# Nanobody substitutions at a helix-and-loop site on Death-on-curing protein

The site on the Death-on-curing protein of Companilactobacillus posed a problem of mixed chemistry. Small and branched hydrophobic side chains lay along a helix, with charged and polar groups nearby and an acidic loop just beyond. A binder had to cover the nonpolar surface while accommodating the polar groups around it. All structures and binding effects described here were computed, and none was measured.

Target sequence: MKNMENKLEKLTYDQIVAIHLAINDSEEITFSEKRLQSNVEFLNQFDNLNVYLTHLFCTIICDDIFAKDNIQTAIVAMDFFLRRNGYCLDLANKEEHKTIMDLVKTIQDSRELKKTELNYIQSRLADCVHPYSD

Starting nanobody (VHH) sequence: QVQLVESGGGLVQAGGSLRLSCAASGSISGVLMMGWYRQAPGKQRELVAAILSDGKLYYADSVKGRFTLSRDNAKNTVYLQMNSLKPEDTAVYYCNVVGLRSYWGQGTQVTVSS

Residues are numbered sequentially along each chain, without an antibody numbering scheme. Each candidate was built from the best design up to that point, called the reference, and compared with it.

## CDR3 and its neighbors on the helical face

The first candidate combined L100K, R101D and S102Q in CDR3 and was predicted to bind far worse. In the reference, binder Leu100 packed against target Phe80 and hydrogen-bonded through its backbone to Gln15 and Arg84. Binder Arg101 formed a salt bridge with target Glu9, and binder Ser102 hydrogen-bonded to target Asp14. The candidate could not be placed reliably on the target. Lysine near target Arg84 and aspartate near Glu9 may both have been repelled, but their effects could not be separated.

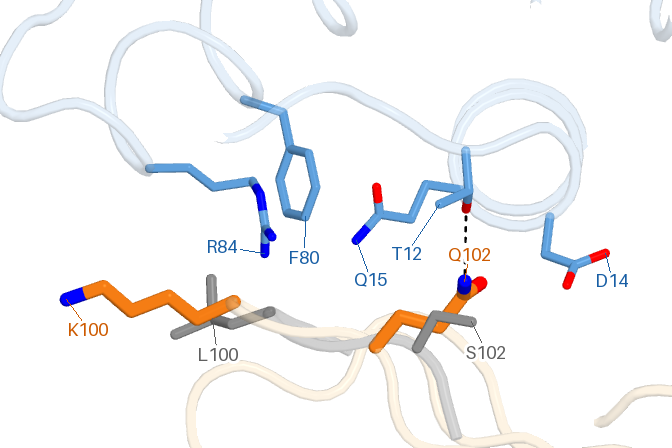
L100K and S102Q near target Asp14, Gln15, Phe80 and Arg84, with old side chains in gray, new ones in orange and target residues in blue. Here and below, any dashes link polar atoms that lie close in one sampled model; the text follows the consensus of the predictions, so the two can differ.

With L100Y alone, predicted binding was essentially unchanged, and the starting design remained the reference. Tyrosine kept both the packing on target Phe80 and the backbone hydrogen bonds to Gln15 and Arg84. Because those bonds did not involve the side chain, another large, uncharged residue could plausibly serve as well as leucine.

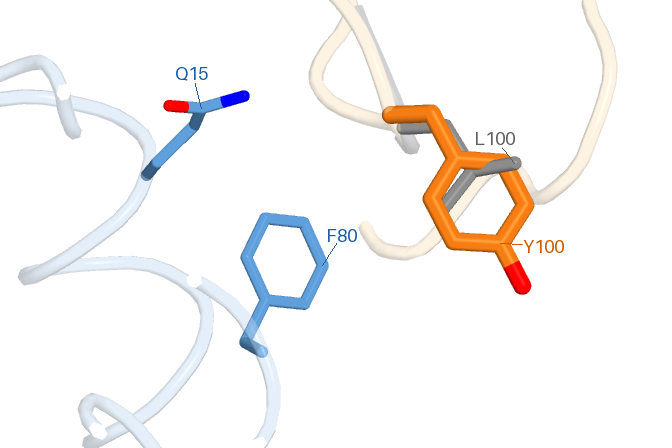
L100Y beside target Gln15 and Phe80.

Y58I in CDR2, together with R101S and S102T, was predicted to destabilize the complex severely. Binder Tyr58 had rested on target Leu21 and Ile29, while Arg101 and Ser102 had engaged target Glu9 and Asp14. Isoleucine and threonine both branch close to the backbone and may have fitted poorly, although the model was too uncertain to show which change mattered.

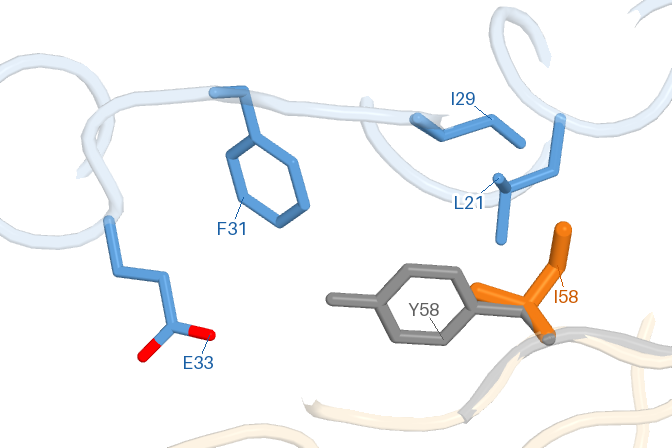
Y58I laid onto the reference pose, near target Leu21, Ile29, Phe31 and Glu33.

Predicted binding was reduced by G99D with R101S. Binder position 99 only grazed target Gln15 and Phe80, whether it held glycine or aspartate, so the new charge gained no partner. Ser101 gave up the salt bridge to target Glu9 and merely brushed Gln15. Either that loss or the replacement of a flexible glycine could have contributed.

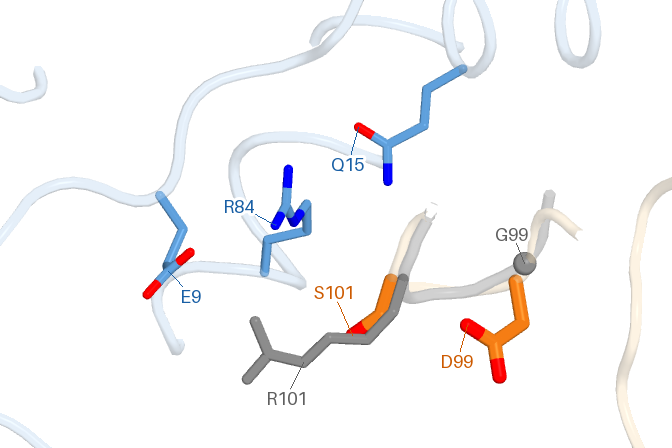
R101S and G99D with target Glu9, Gln15 and Arg84.

The pair V98N and G99E was predicted to bind much worse. Binder Val98 had nestled against target Asp14, Gln15 and Ala18, with Gly99 barely reaching the surface. No dependable binding geometry emerged for the candidate. An amide is costly to bury against alanine, and glutamate put another acid near target Asp14, so both substitutions were plausible liabilities.

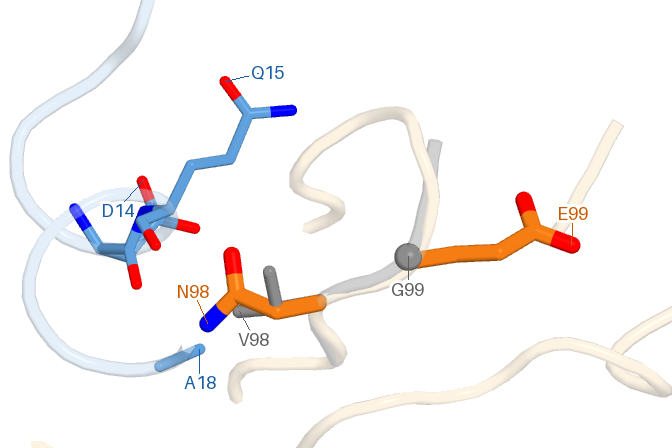
V98N and G99E laid onto the reference pose, beside target Asp14, Gln15 and Ala18.

A candidate carrying L32Y in CDR1, Y58F and L100R showed a large drop in predicted binding. Binder Leu32 and Leu100 had both packed on target Phe80, and Tyr58 on Leu21 and Ile29. The new contacts could not be established. Tyrosine may have crowded the helix and arginine may have been repelled by target Arg84, but neither explanation was tested alone. The starting design was still the reference.

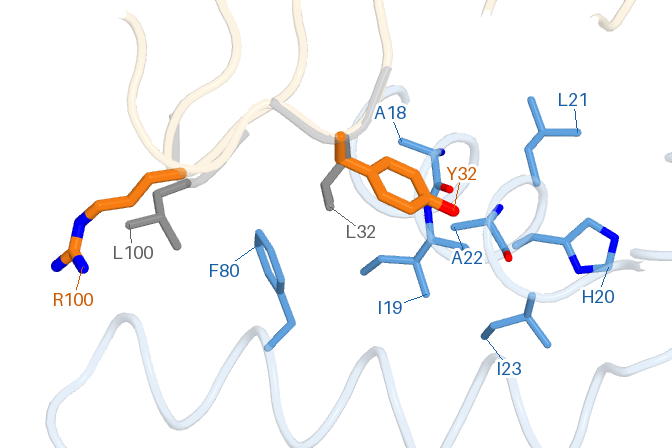
L32Y and L100R laid onto the reference pose, with target Ala18 through Ile23 and Phe80.

## CDR2 and the acidic loop

Y58N, L100Y and R101N together were predicted to stabilize the complex, and all three were carried into a new reference. Binder Asn58 retained the packing on target Leu21 and Ile29, added contact with Glu27 and hydrogen-bonded to the backbone of Ser26. Binder framework residue Leu47 also came to rest on Ile29. Tyr100 kept its backbone hydrogen bonds but packed on target Arg84 in place of Phe80.

Binder Asn101 only skimmed target Gln15 and Arg84, having lost both the salt bridge to Glu9 and the unfavorable proximity of like charges at Arg84. The salt bridge was therefore dispensable in this combination. L100Y had been neutral alone, which pointed toward positions 58 and 101 without singling out either.

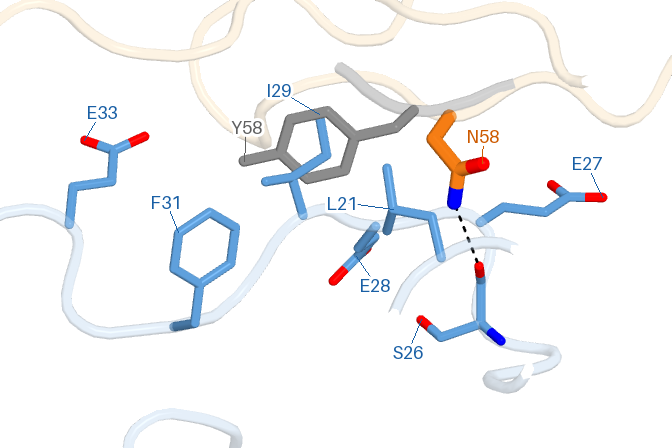
Y58N among target Leu21, Ser26, Glu27, Glu28, Ile29, Phe31 and Glu33.

The combination of N58T, Y59L and N96F was predicted to bind far worse. Besides the loop contacts of binder Asn58, the reference had a backbone-to-backbone hydrogen bond between binder Tyr59 and target Glu27, and a hydrogen bond from binder Asn96 to target Asp14. The candidate yielded no trustworthy arrangement of the two proteins. Phenylalanine would have set a bulky ring beside a carboxylate without donating a hydrogen bond, which was one possible cause.

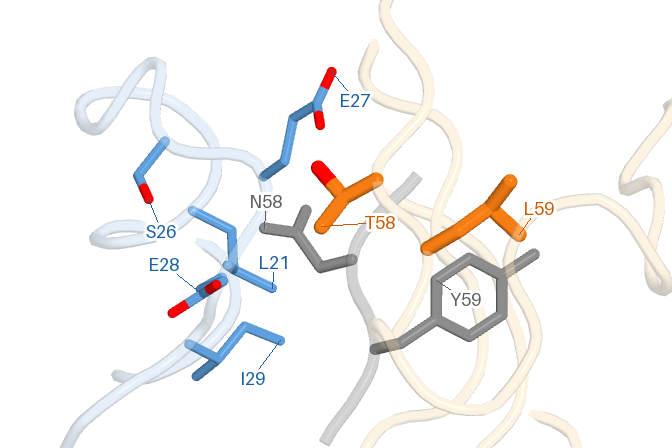
N58T and Y59L near target Leu21 and Ser26 through Ile29.

Predicted binding improved with L52P and D54S, and this candidate became the reference. Binder Pro52 packed on target Leu21 as leucine had. Ser54 lightly touched Leu21, where aspartate had made no lasting contact, while binder Lys56 lost its hydrogen bonds to the backbone of target Leu21 and Asn24. The contacts did not explain the gain. Removing a negative charge near the acidic loop may have helped, as may stiffening CDR2 with proline.

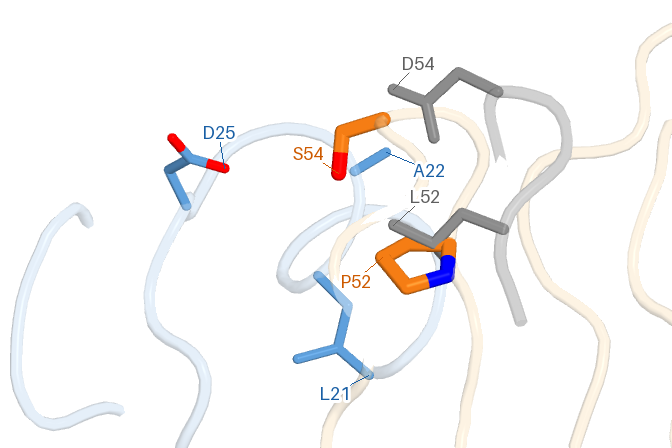
L52P and D54S with target Leu21, Ala22 and Asp25.

## CDR1 and CDR3 around the helices

M34V left predicted binding about the same and was not retained. Neither methionine nor valine at this CDR1 position made persistent contact with the target. Elsewhere, binder Met33 gained packing on target Val17 and binder Asn58 on Leu21, while binder Leu47 lost a backbone hydrogen bond to target Glu33. These shifts brought no net advantage.

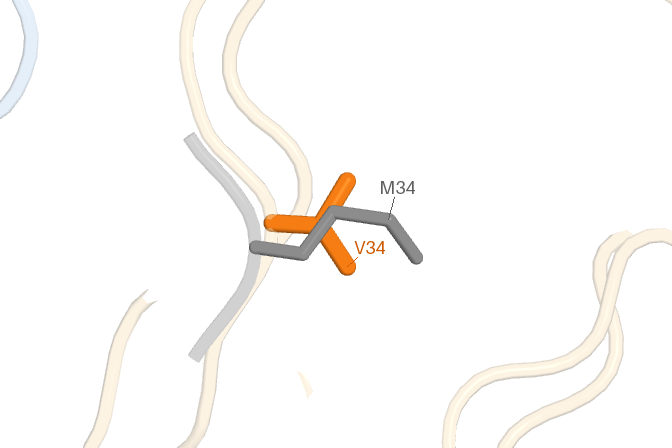
M34V, with no target residue close enough to be drawn.

L32P with Y59R was predicted to destabilize the complex greatly. Binder Leu32 had covered target Ala18 and Phe80, whereas Tyr59 lay only loosely along Glu27, Glu28 and Ile29. The model gave no reliable placement, even though arginine might have seemed suited to the acidic loop. Proline could have removed hydrophobic coverage or distorted CDR1, but its effect was not isolated.

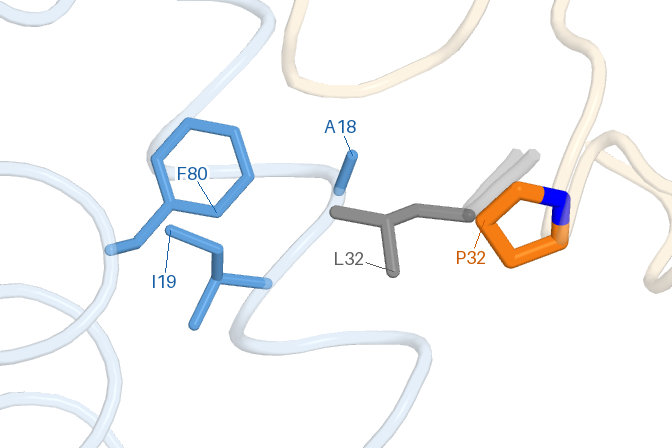
L32P laid onto the reference pose, beside target Ala18, Ile19 and Phe80.

The candidate with Y100L and N101Y was predicted to bind worse. Binder Leu100 made backbone hydrogen bonds to target Gln15 and Arg84 but lacked the packing that tyrosine had provided on Arg84. Tyr101 scarcely reached Gln15 and offered little for its added bulk. Since leucine and tyrosine had been equivalent at position 100 in the starting design, any advantage of the ring would have depended on its surroundings.

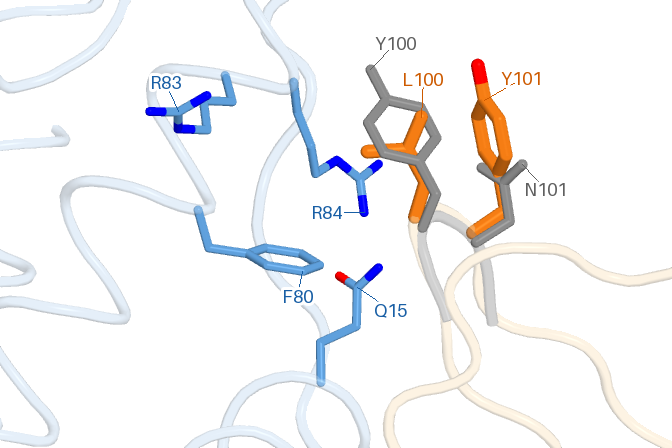
Y100L and N101Y near target Gln15, Phe80, Arg83 and Arg84.

For Y100W, predicted binding showed no clear change, so tyrosine was kept. Tryptophan extended the packing from target Arg84 to Arg83, and its backbone hydrogen-bonded to Gln15 and Arg84. Aromatic rings can lie favorably against arginine, but the additional contact gave no evident benefit here.

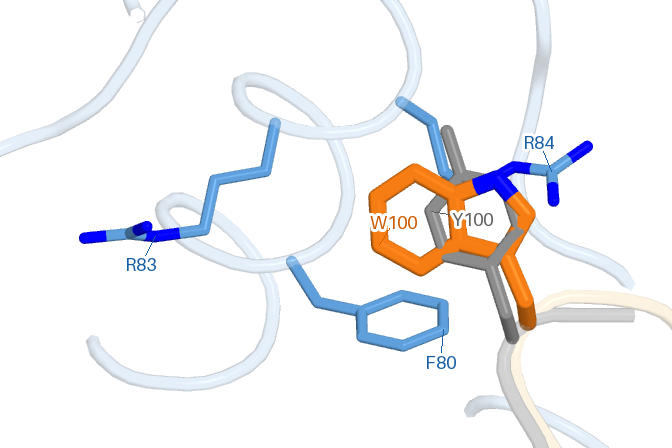
Y100W beside target Phe80, Arg83 and Arg84.

## CDR2 at the junction of helix and loop

The single substitution P52M was predicted to bind better and was adopted as the reference. Proline had packed only on target Leu21, whereas methionine spread over Ala18, Leu21 and Ala22. Binder Leu32 gained contact with Ala22, and binder Lys56 recovered its hydrogen bonds to the backbone of target Leu21 and Asn24. The long, flexible side chain probably filled the shallow space over the alanines more fully than proline. Methionine was never compared directly with the original leucine.

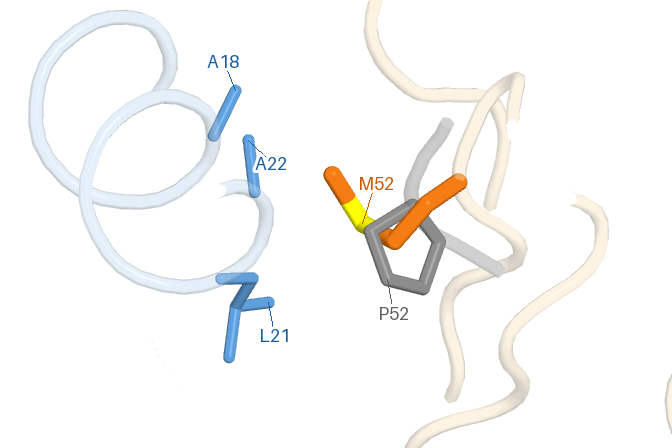
P52M against target Ala18, Leu21 and Ala22.

Predicted binding was sharply reduced by L32A with K56F. Binder Leu32 had packed on target Ala18, Ile19 and Ala22. Binder Lys56 had lain against target Asp25 and hydrogen-bonded to the backbone of Leu21, Asn24 and Ser26. The candidate's position on the target was unresolved. Alanine would have covered less of the helix, and phenylalanine could supply neither the side-chain hydrogen bonds nor the positive charge of lysine, so either could have been responsible.

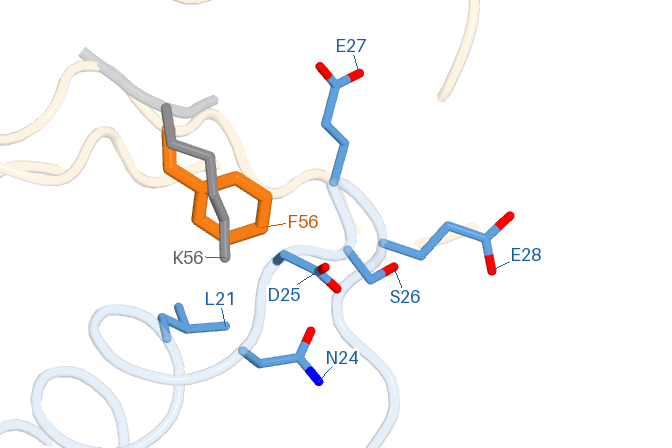
K56F laid onto the reference pose, with target Leu21 and Asn24 through Glu28.

N58A with G99D was predicted to destabilize the complex and was not carried forward. Binder Ala58 contacted target Glu27 but lost the packing of asparagine on Leu21 and Ile29. Asp99 again only grazed target Gln15 and Phe80. Binder Tyr100 gained contact with target Arg83, while binder Leu32 lost Ala22. Reduced coverage at position 58 and an unpaired charge at position 99 were both possible causes.

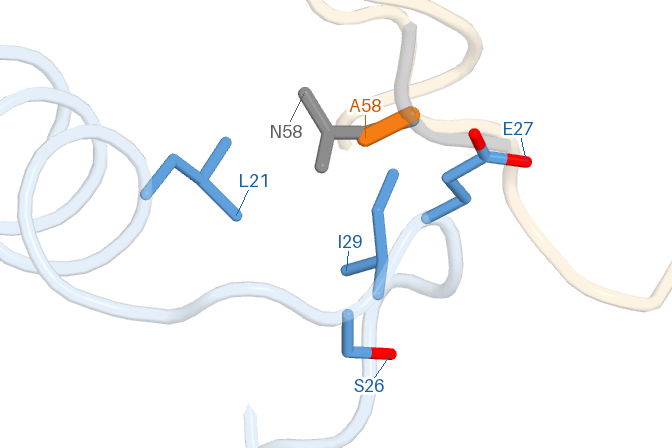
N58A near target Leu21, Ser26, Glu27 and Ile29.

## The assembled interface

The best design was the P52M candidate, which differed from the start by L52M, D54S, Y58N, L100Y and R101N. It was predicted to bind far better than the starting nanobody, and its interface was modelled with confidence.

Final sequence: QVQLVESGGGLVQAGGSLRLSCAASGSISGVLMMGWYRQAPGKQRELVAAIMSSGKLNYADSVKGRFTLSRDNAKNTVYLQMNSLKPEDTAVYYCNVVGYNSYWGQGTQVTVSS

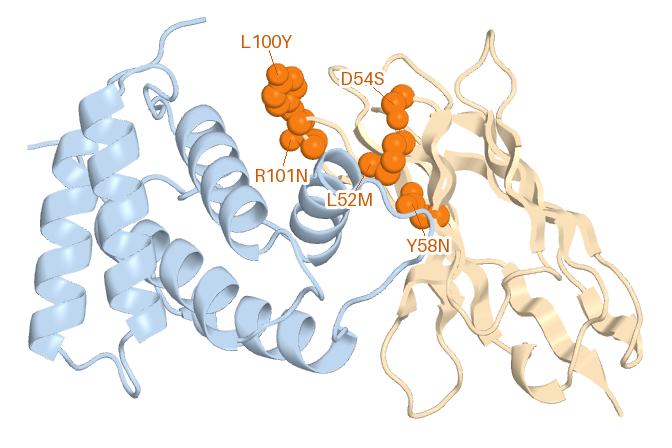
The final complex, with the target in pale blue, the binder in pale orange and the side chains that differ from the start as orange spheres.

The predictions favored nonpolar coverage of the target helix from Ala18 to Ala22, supplied by binder Leu32, Met33, Met52 and Val98. Methionine in place of proline at position 52 was the only gain traced to a single substitution. Target Asp14 was met by hydrogen bonds from binder Asn96 and Ser102 and by packing from Tyr37 and Trp104. Binder position 100 bonded through its backbone to target Gln15 and Arg84 and accepted large, uncharged side chains, with no need for arginine at position 101.

Along the target's acidic loop, the favored design offered Lys56 as a donor to the backbone, a compact Asn58 against Leu21 and Ile29, and a neutral Ser54 nearby. Binder Tyr59 paired backbone to backbone with target Glu27 and Ile29, and framework Lys64 formed a salt bridge with target Glu28.

The predictions disfavored candidates with an acid at binder position 99, a positive charge at position 100, or replacements of Leu32, Lys56, Tyr59, Asn96, Val98 or Ser102. Each of these changes was tested only alongside others, so the evidence against any one of them remained indirect.